The binder covers a surface where a helical stretch of the target lies beside strands and loops, presenting a mix of hydrophobic and charged side chains. The target is a carboxypeptidase regulatory-like domain-containing protein from Euzebya, possibly just one domain of it, and the binder is a helical 75-residue minibinder.

Target sequence: MKDLTDDQLLAVLGEALRLSEPVPDAVRDMARGALAWRTIDAELAAITSDSAVEGLVGVRGTAVARTVLFTAGEVEVELTVASTTTDAEGRSRLTLSGQVVPEARVSVRIQHREGETLVTSDEFGAFAAVDVPRGPARVLLDLPDGPVVTEAVTL

Starting binder: SKEVIKKLLKSEAFQELAKKNKAIGDFKKALEEDDIEPVIEFFQSPAGRIFFDALEIYNPELFEPLLDRIKEILQ

Here is the predicted structure of the unmutated complex.
Amino acid sequence: MKDLTDDQLLAVLGEALRLSEPVPDAVRDMARGALAWRTIDAELAAITSDSAVEGLVGVRGTAVARTVLFTAGEVEVELTVASTTTDAEGRSRLTLSGQVVPEARVSVRIQHREGETLVTSDEFGAFAAVDVPRGPARVLLDLPDGPVVTEAVTL
Amino acid sequence: SKEVIKKLLKSEAFQELAKKNKAIGDFKKALEEDDIEPVIEFFQSPAGRIFFDALEIYNPELFEPLLDRIKEILQ
Repeated sequence: MKDLTDDQLLAVLGEALRLSEPVPDAVRDMARGALAWRTIDAELAAITSDSAVEGLVGVRGTAVARTVLFTAGEVEVELTVASTTTDAEGRSRLTLSGQVVPEARVSVRIQHREGETLVTSDEFGAFAAVDVPRGPARVLLDLPDGPVVTEAVTL
Repeated sequence: SKEVIKKLLKSEAFQELAKKNKAIGDFKKALEEDDIEPVIEFFQSPAGRIFFDALEIYNPELFEPLLDRIKEILQ
């Protein structure tokens, strides 16, 4: 058994972008993008609130954990940057916590420049992901009524 | 440069997506015909947001030239 269509599409993309050997990271990144386009039929959860835009007041020096809310119909997704650490290479690594409402135990894919982080929400709809890179990210949820994907947010 | 956009148009993955999704199909045709208004409409649609978000995350080399041109149009 094989995924014939995906293999053919990757080969065509590689040929169209083929300029040198070995396979560059840009070609690999495009192949991931092509596969991710399969979510194009998902319902979009738009940003409805982002504390980085609304609530960063310079009056006090205390940082507030960034929280972003997304909405698709009756579905709400909350995403919070719970902490930030630095790895051995000096890169920021984020810990995210999230909540889906109405509560459900579902697969959650956090898509980012390094690929995706797969987690499962608990029975109350809560989820967490560690070791997420900075940069644009989005959340894909396999809800009972169909897939929902959030707008990308730069973390 | 314009070579990145040609690579998108030649992509079999993009061509298949365009056949299955009307919004992607209209966008592909708009790129081929250099027709600005359907590009703007796509960028503002839910399908467009999903598409450009995927490019932003996974293919920034494709994303940046497209976004720059859309920004110029919207001025």

At the start, binder helix 5 supplies most of the interface. Its Phe51 and Leu55 rest on target Trp37, its Ile50 sits against target Ile40 and Leu44, and its Ile57 reaches target His112 and Pro136. Each candidate makes one or two swaps in the current lead, the best binder so far. All structures and effects on binding here are computed, not measured.

Binding is evaluated for Glu56Leu, which is predicted neither to help nor to hurt. This helix 5 position lies against target Pro136 with either side chain, although the pose shifts. The contact apparently needs no negative charge. The starting binder remains the current lead.

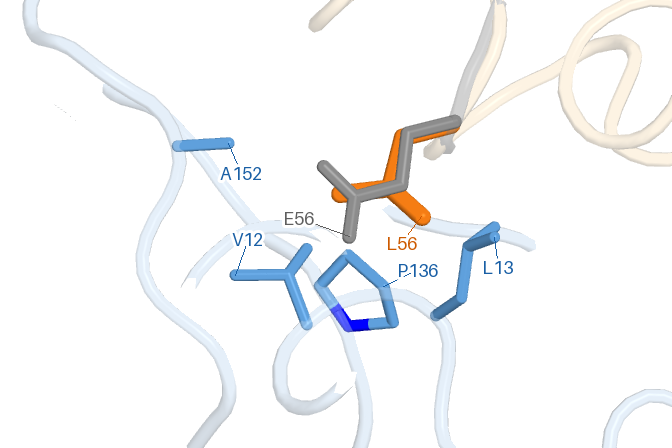
Glu56Leu near target Pro136 and Ala152, with the old binder laid onto the new pose, the old side chain gray, the new one orange and target residues blue. Throughout, dashed lines are the polar contacts of just the one model drawn; some don't hold up in repeat predictions, and the text doesn't count them.

Carrying Ala13Arg + Arg49Ala, the candidate is probably a far weaker binder than the current lead. Binder Ala13, in helix 2, has no steady partner, while Arg49, in helix 5, lies along target Leu44 and Glu151. The candidate cannot be placed reliably on the target. Either added bulk at 13 or the lost side chain at 49 could be responsible.

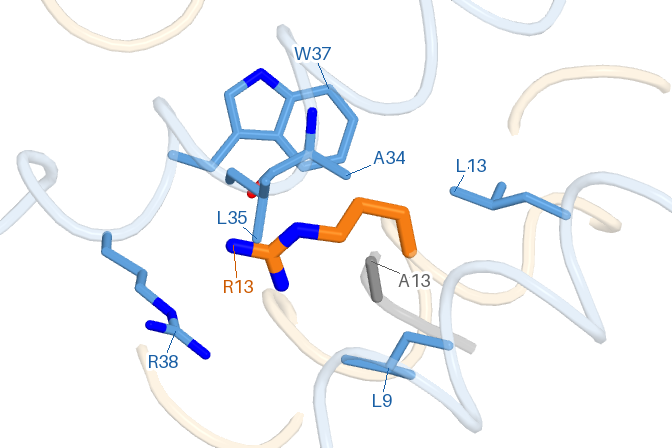
Ala13Arg, laid onto the earlier pose, with target Ala34, Leu35, Trp37 and Arg38.

Per the model, Asn59Gln probably leaves recognition of the target intact. The asparagine, in the loop after binder helix 5, only grazes target Asp29. The longer glutamine finds no lasting contact in a shifted pose, so there seems to be little to lose. The current lead stays.

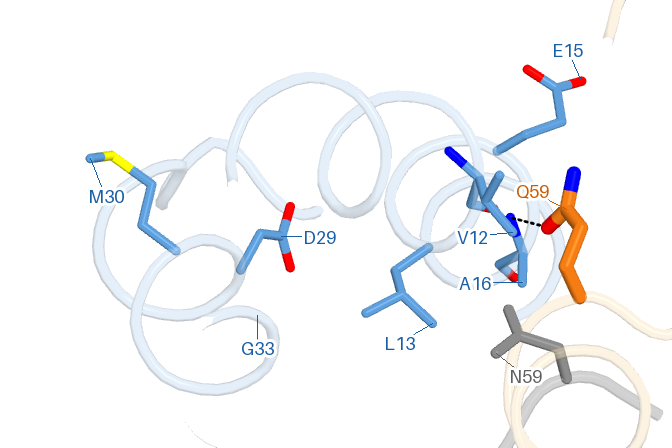
Asn59Gln with target Asp29, Met30 and Gly33.

Consider Phe51Met, which tends to worsen predicted binding. The helix 5 phenylalanine presses against target Trp37, and with methionine the binder has no well-defined pose. A flexible chain is probably a poor substitute for a flat, rigid ring against the indole. The swap is dropped.

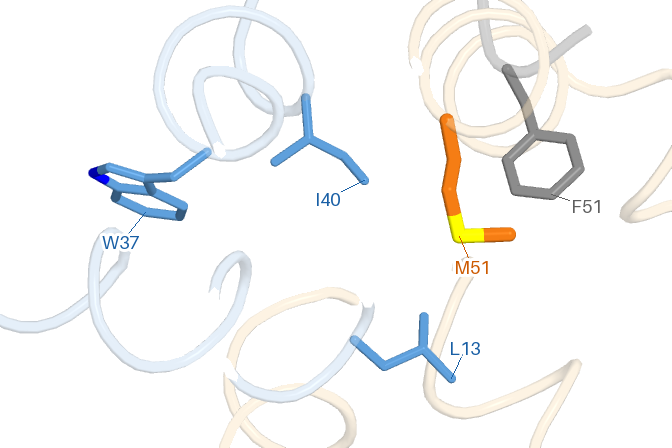
Phe51Met beside target Trp37 and Ile40.

After Ile50Ala + Glu56Gln, the binder likely binds much more loosely. Binder Ile50 nestles among target Thr39, Ile40, Leu44 and Val149 and has a backbone hydrogen bond with target Arg138, while binder Glu56 touches target Pro136. No dependable pose remains. Since position 56 tolerates leucine, the loss of isoleucine's hydrophobic bulk is the likelier cause, though neither swap is tested alone.

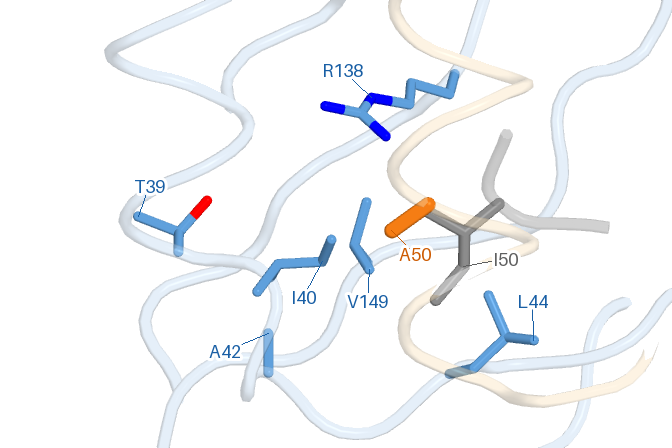
Ile50Ala among target Thr39, Ile40, Leu44, Arg138 and Val149.

When binding is evaluated for Leu55Phe, the prediction is that it hurts. Like leucine, the new helix 5 ring meets target Trp37, but it also reaches target Leu17. The pose moves, bringing binder Ile5 and Val39 against target Leu10 and Leu9. The larger ring may not fit the original arrangement, and the swap is discarded despite its extra contacts.

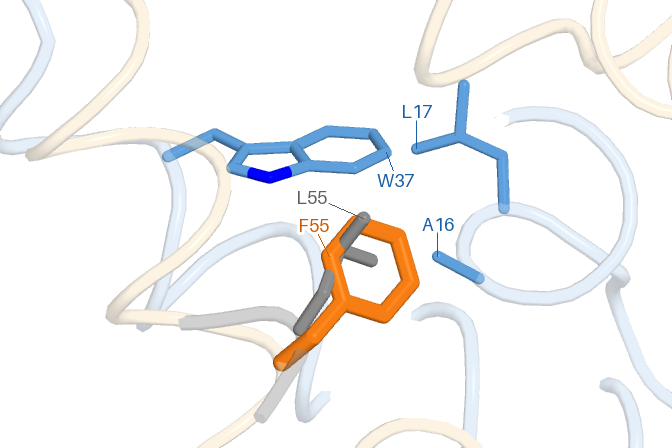
Leu55Phe with target Ala16, Leu17 and Trp37, the old binder laid onto the new pose.

Carrying Ala47Lys, the candidate is probably a far stronger binder than the current lead. The helix 5 alanine scarcely reaches target Ile40. Lysine lies along that residue, hydrogen-bonds to its backbone and forms a salt bridge with target Asp41. A long aliphatic chain with a positive tip plausibly suits this hydrophobic and acidic pair. As the pose adjusts, binder Ser11, Glu56 and Asn59 gain contacts with target Asp29, Arg113 and Arg32, respectively. This becomes the current lead.

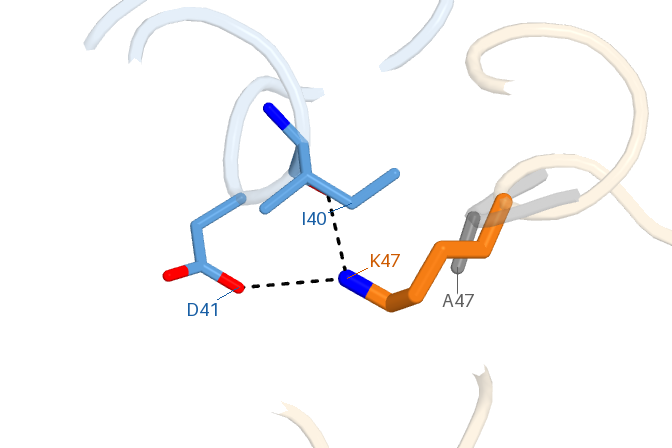
Ala47Lys beside target Ile40 and Asp41.

Per the model, Asn21Arg probably impairs recognition severely. In the current lead, this loop asparagine hydrogen-bonds to target Asp41. Arginine instead pairs with target Asp6 in an altered pose, and binder Ser11, Leu17 and Glu56 lose contacts with target Asp29, Ile40 and Arg113. The new salt bridge seems not to repay that disruption.

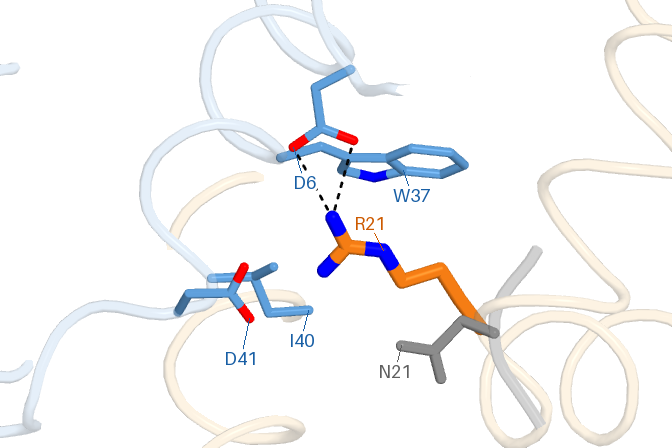
Asn21Arg with target Asp6, Trp37, Ile40 and Asp41, the old binder laid onto the new pose.

Consider Ala54Tyr, which tends to weaken modelled binding. The helix 5 alanine sits on target Ala36, and tyrosine spreads onto target Gly33 and Trp37 as well. However, binder Lys47 no longer lies along target Ile40, and binder Ser11 and Glu56 lose hydrogen bonds. There may be too little room for a ring between the helices.

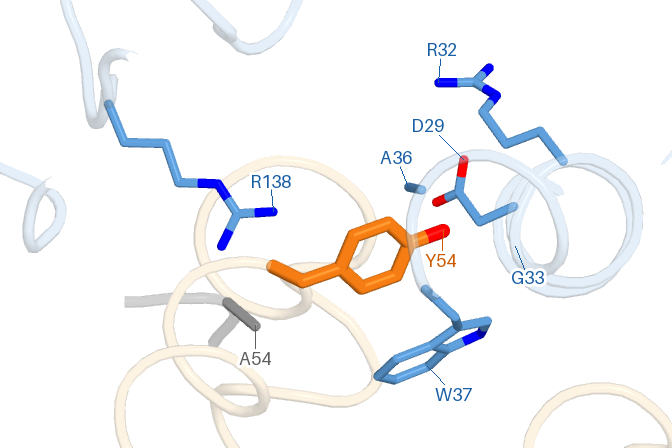
Ala54Tyr with target Gly33, Ala36 and Trp37.

After Lys20Met + Glu61Lys, the binder is expected to bind more loosely. Binder Lys20, in helix 2, leans on target Trp37, and Glu61, in helix 6, forms a salt bridge with target Arg32. Neither replacement keeps a steady contact. Reversing a charge near arginine is plausibly unfavorable, but the two effects cannot be separated.

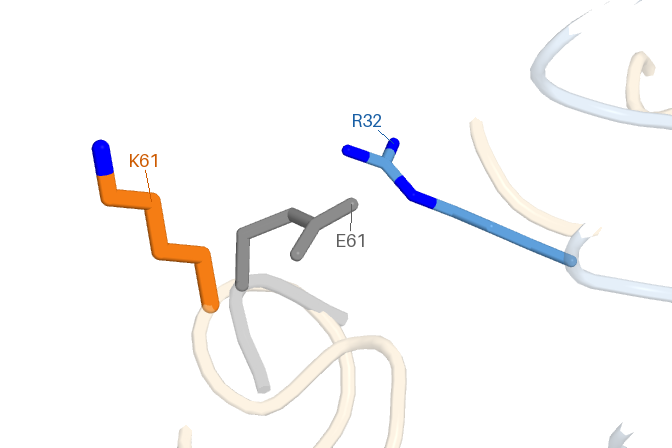
Glu61Lys with target Arg32.

Binding is evaluated for Ile24Phe + Lys47Arg, which is predicted to hurt. Binder position 24, in helix 3, touches target Ile40 before and after. Arginine at 47 hydrogen-bonds to the backbone of target Ile40 and Ala42 but lacks lysine's salt bridge to target Asp41. The pose shifts, and binder Asn21 also loses its hydrogen bond to that aspartate. Poorer engagement of the acid may explain the result, with either swap contributing.

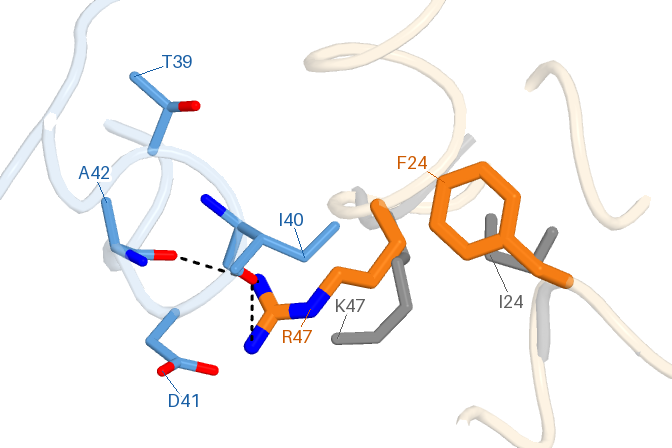
Ile24Phe + Lys47Arg with target Thr39, Ile40, Asp41 and Ala42, the old binder laid onto the new pose.

Carrying Ser11Lys, the candidate is predicted to bind no differently from the current lead. The loop serine hydrogen-bonds to target Asp29, which lysine only brushes despite its opposite charge. Binder Glu12 and Ala13 settle onto target Met30, while some contacts with target Arg32 and Arg113 lapse. Gains and losses may cancel, and the swap is not kept.

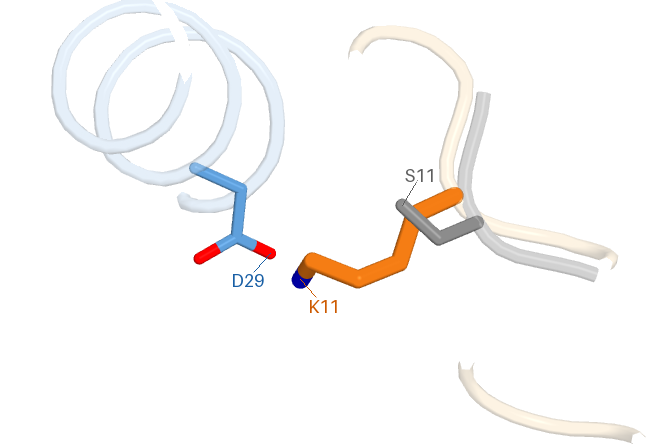
Ser11Lys with target Asp29.

Per the model, Ala13Lys + Ile57Thr probably impairs recognition greatly. Binder Ala13 lightly touches target Asp29 and Gly33, whereas binder Ile57 fits among target His112, Pro136, Ala137 and Arg138. The candidate has no trustworthy pose. Smaller, polar threonine may fill that site poorly, but both candidates with a long basic residue at 13 fare badly, so the lysine is also suspect.

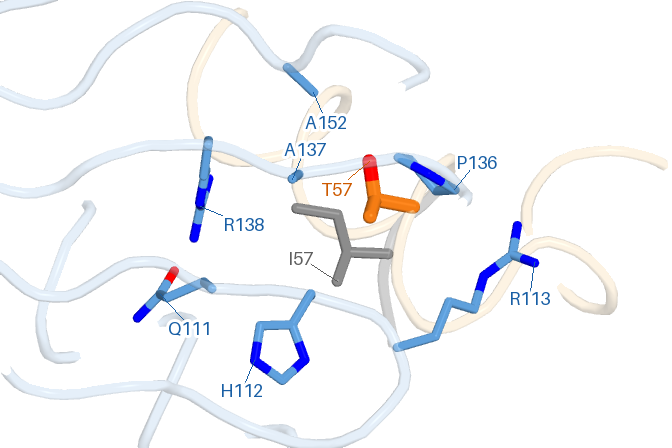
Ile57Thr, laid onto the earlier pose, with target His112, Pro136, Ala137 and Arg138.

Consider Ala54Gly + Asn59Asp, which tends to improve predicted binding. Where alanine rests on target Ala36, glycine only skims it and target Arg138. Aspartate keeps asparagine's contact with target Arg32, although binder Tyr58 and Glu61 lose their bonds to that arginine. In binder helix 2, Glu12 and Ala13 now meet target Met30, and Phe14 meets target Trp37. Removing a methyl may let the helices settle together, and the acid may suit the arginine, but neither swap is isolated. Both join Lys47 in the current lead.

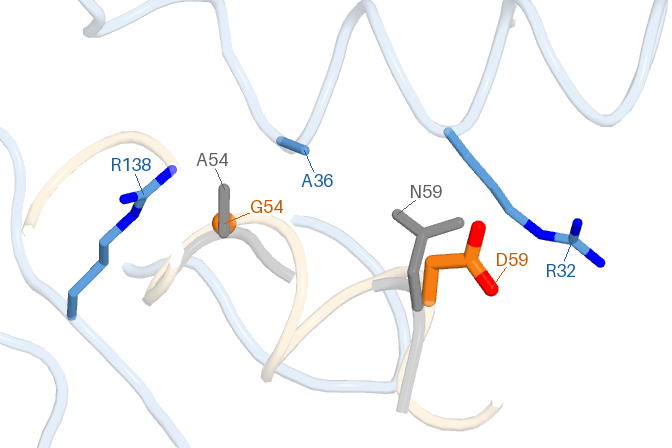
Ala54Gly + Asn59Asp with target Arg32, Ala36 and Arg138.

After Phe14Tyr + Glu56Met, the modelled binder likely binds far more loosely. Unlike phenylalanine, tyrosine at 14 does not hold onto target Trp37. Methionine at 56 stays on target Pro136 but loses the backbone hydrogen bond with target Arg113. The pose moves, costing binder Glu12, Asn21 and Arg49 contacts with target Met30, Asp41 and Glu151.

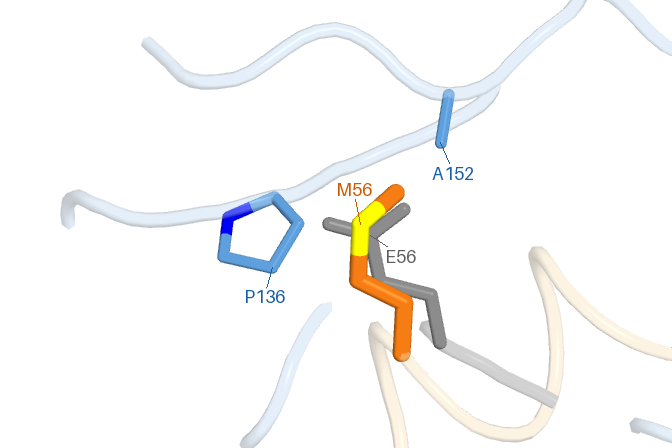
Glu56Met with target Pro136 and Ala152, the old binder laid onto the new pose.

Binding is evaluated for Ile57Tyr, which is predicted to hurt badly. Tyrosine hydrogen-bonds to the backbone of target Gln111, His112 and Pro136, but gives up isoleucine's packing against target Pro136 and Ala137 and its backbone bond with target Arg113. Binder Phe14 also leaves target Trp37. A compact hydrophobic fit seems to matter more here than added hydrogen bonds.

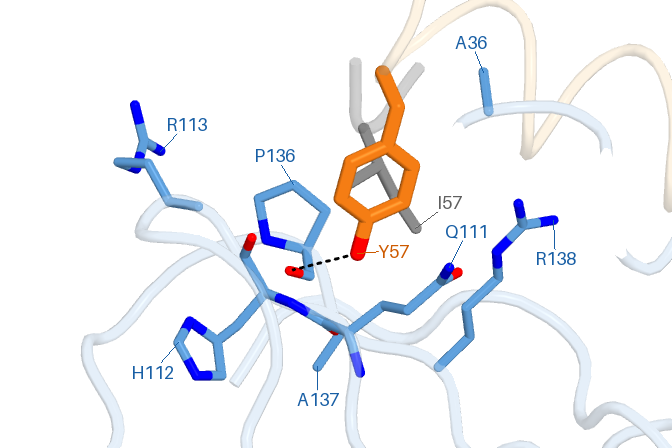
Ile57Tyr among target Gln111, His112, Arg113, Pro136, Ala137 and Arg138.

Carrying Glu56Met alone, the candidate is expected to bind much like the current lead, which stays. Methionine still touches target Pro136, and binder residues 56, 57 and 60 lose contacts with target Arg113 at little apparent cost. This points to Phe14Tyr, alone or in combination, as the cause of the earlier pair's decline, perhaps because its hydroxyl is hard to accommodate near target Trp37.

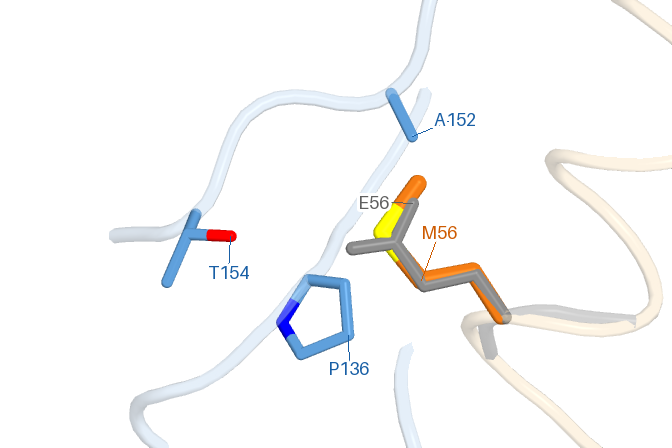
Glu56Met with target Pro136, Ala152 and Thr154.

The best design carries Ala47Lys + Ala54Gly + Asn59Asp. It is predicted to bind far better than the start, with a confidently modelled interface.

Final binder: SKEVIKKLLKSEAFQELAKKNKAIGDFKKALEEDDIEPVIEFFQSPKGRIFFDGLEIYDPELFEPLLDRIKEILQ

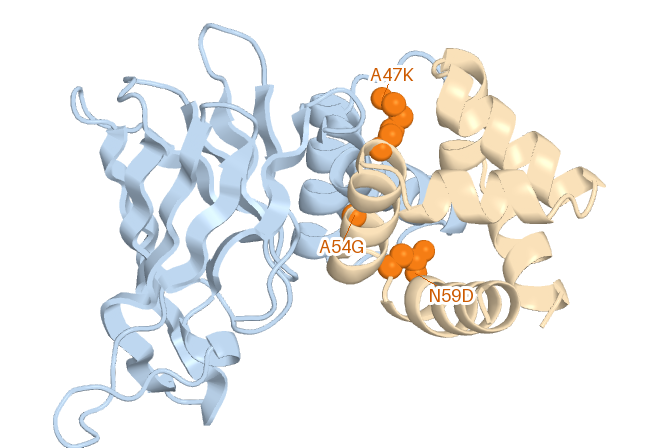
The whole final complex, with the target pale blue, the binder pale orange and the side chains that differ from the start as orange spheres.

The predictions favor a hydrophobic face on binder helix 5: Ile50 against target Ile40 and Leu44, aromatic Phe51 and aliphatic Leu55 against target Trp37, and compact Ile57 beside target Pro136. Binder Phe14 adds to the packing on that tryptophan. At target Asp41, they favor a salt bridge from binder Lys47 and a hydrogen bond from binder Asn21. They also favor glycine at binder position 54 together with aspartate at 59, facing target Arg32. Binder positions 11 and 56 tolerate the single swaps tried.

The predictions argue against larger rings at binder positions 54, 55 and 57, methionine at 51 and arginine at 21, even where new contacts appear. Less certainly, because the evidence comes from paired swaps, they disfavor trimming binder Arg49, Ile50 or Ile57, placing long basic side chains at 13, adding a hydroxyl at 14, using arginine at 47 and reversing the charge at 61.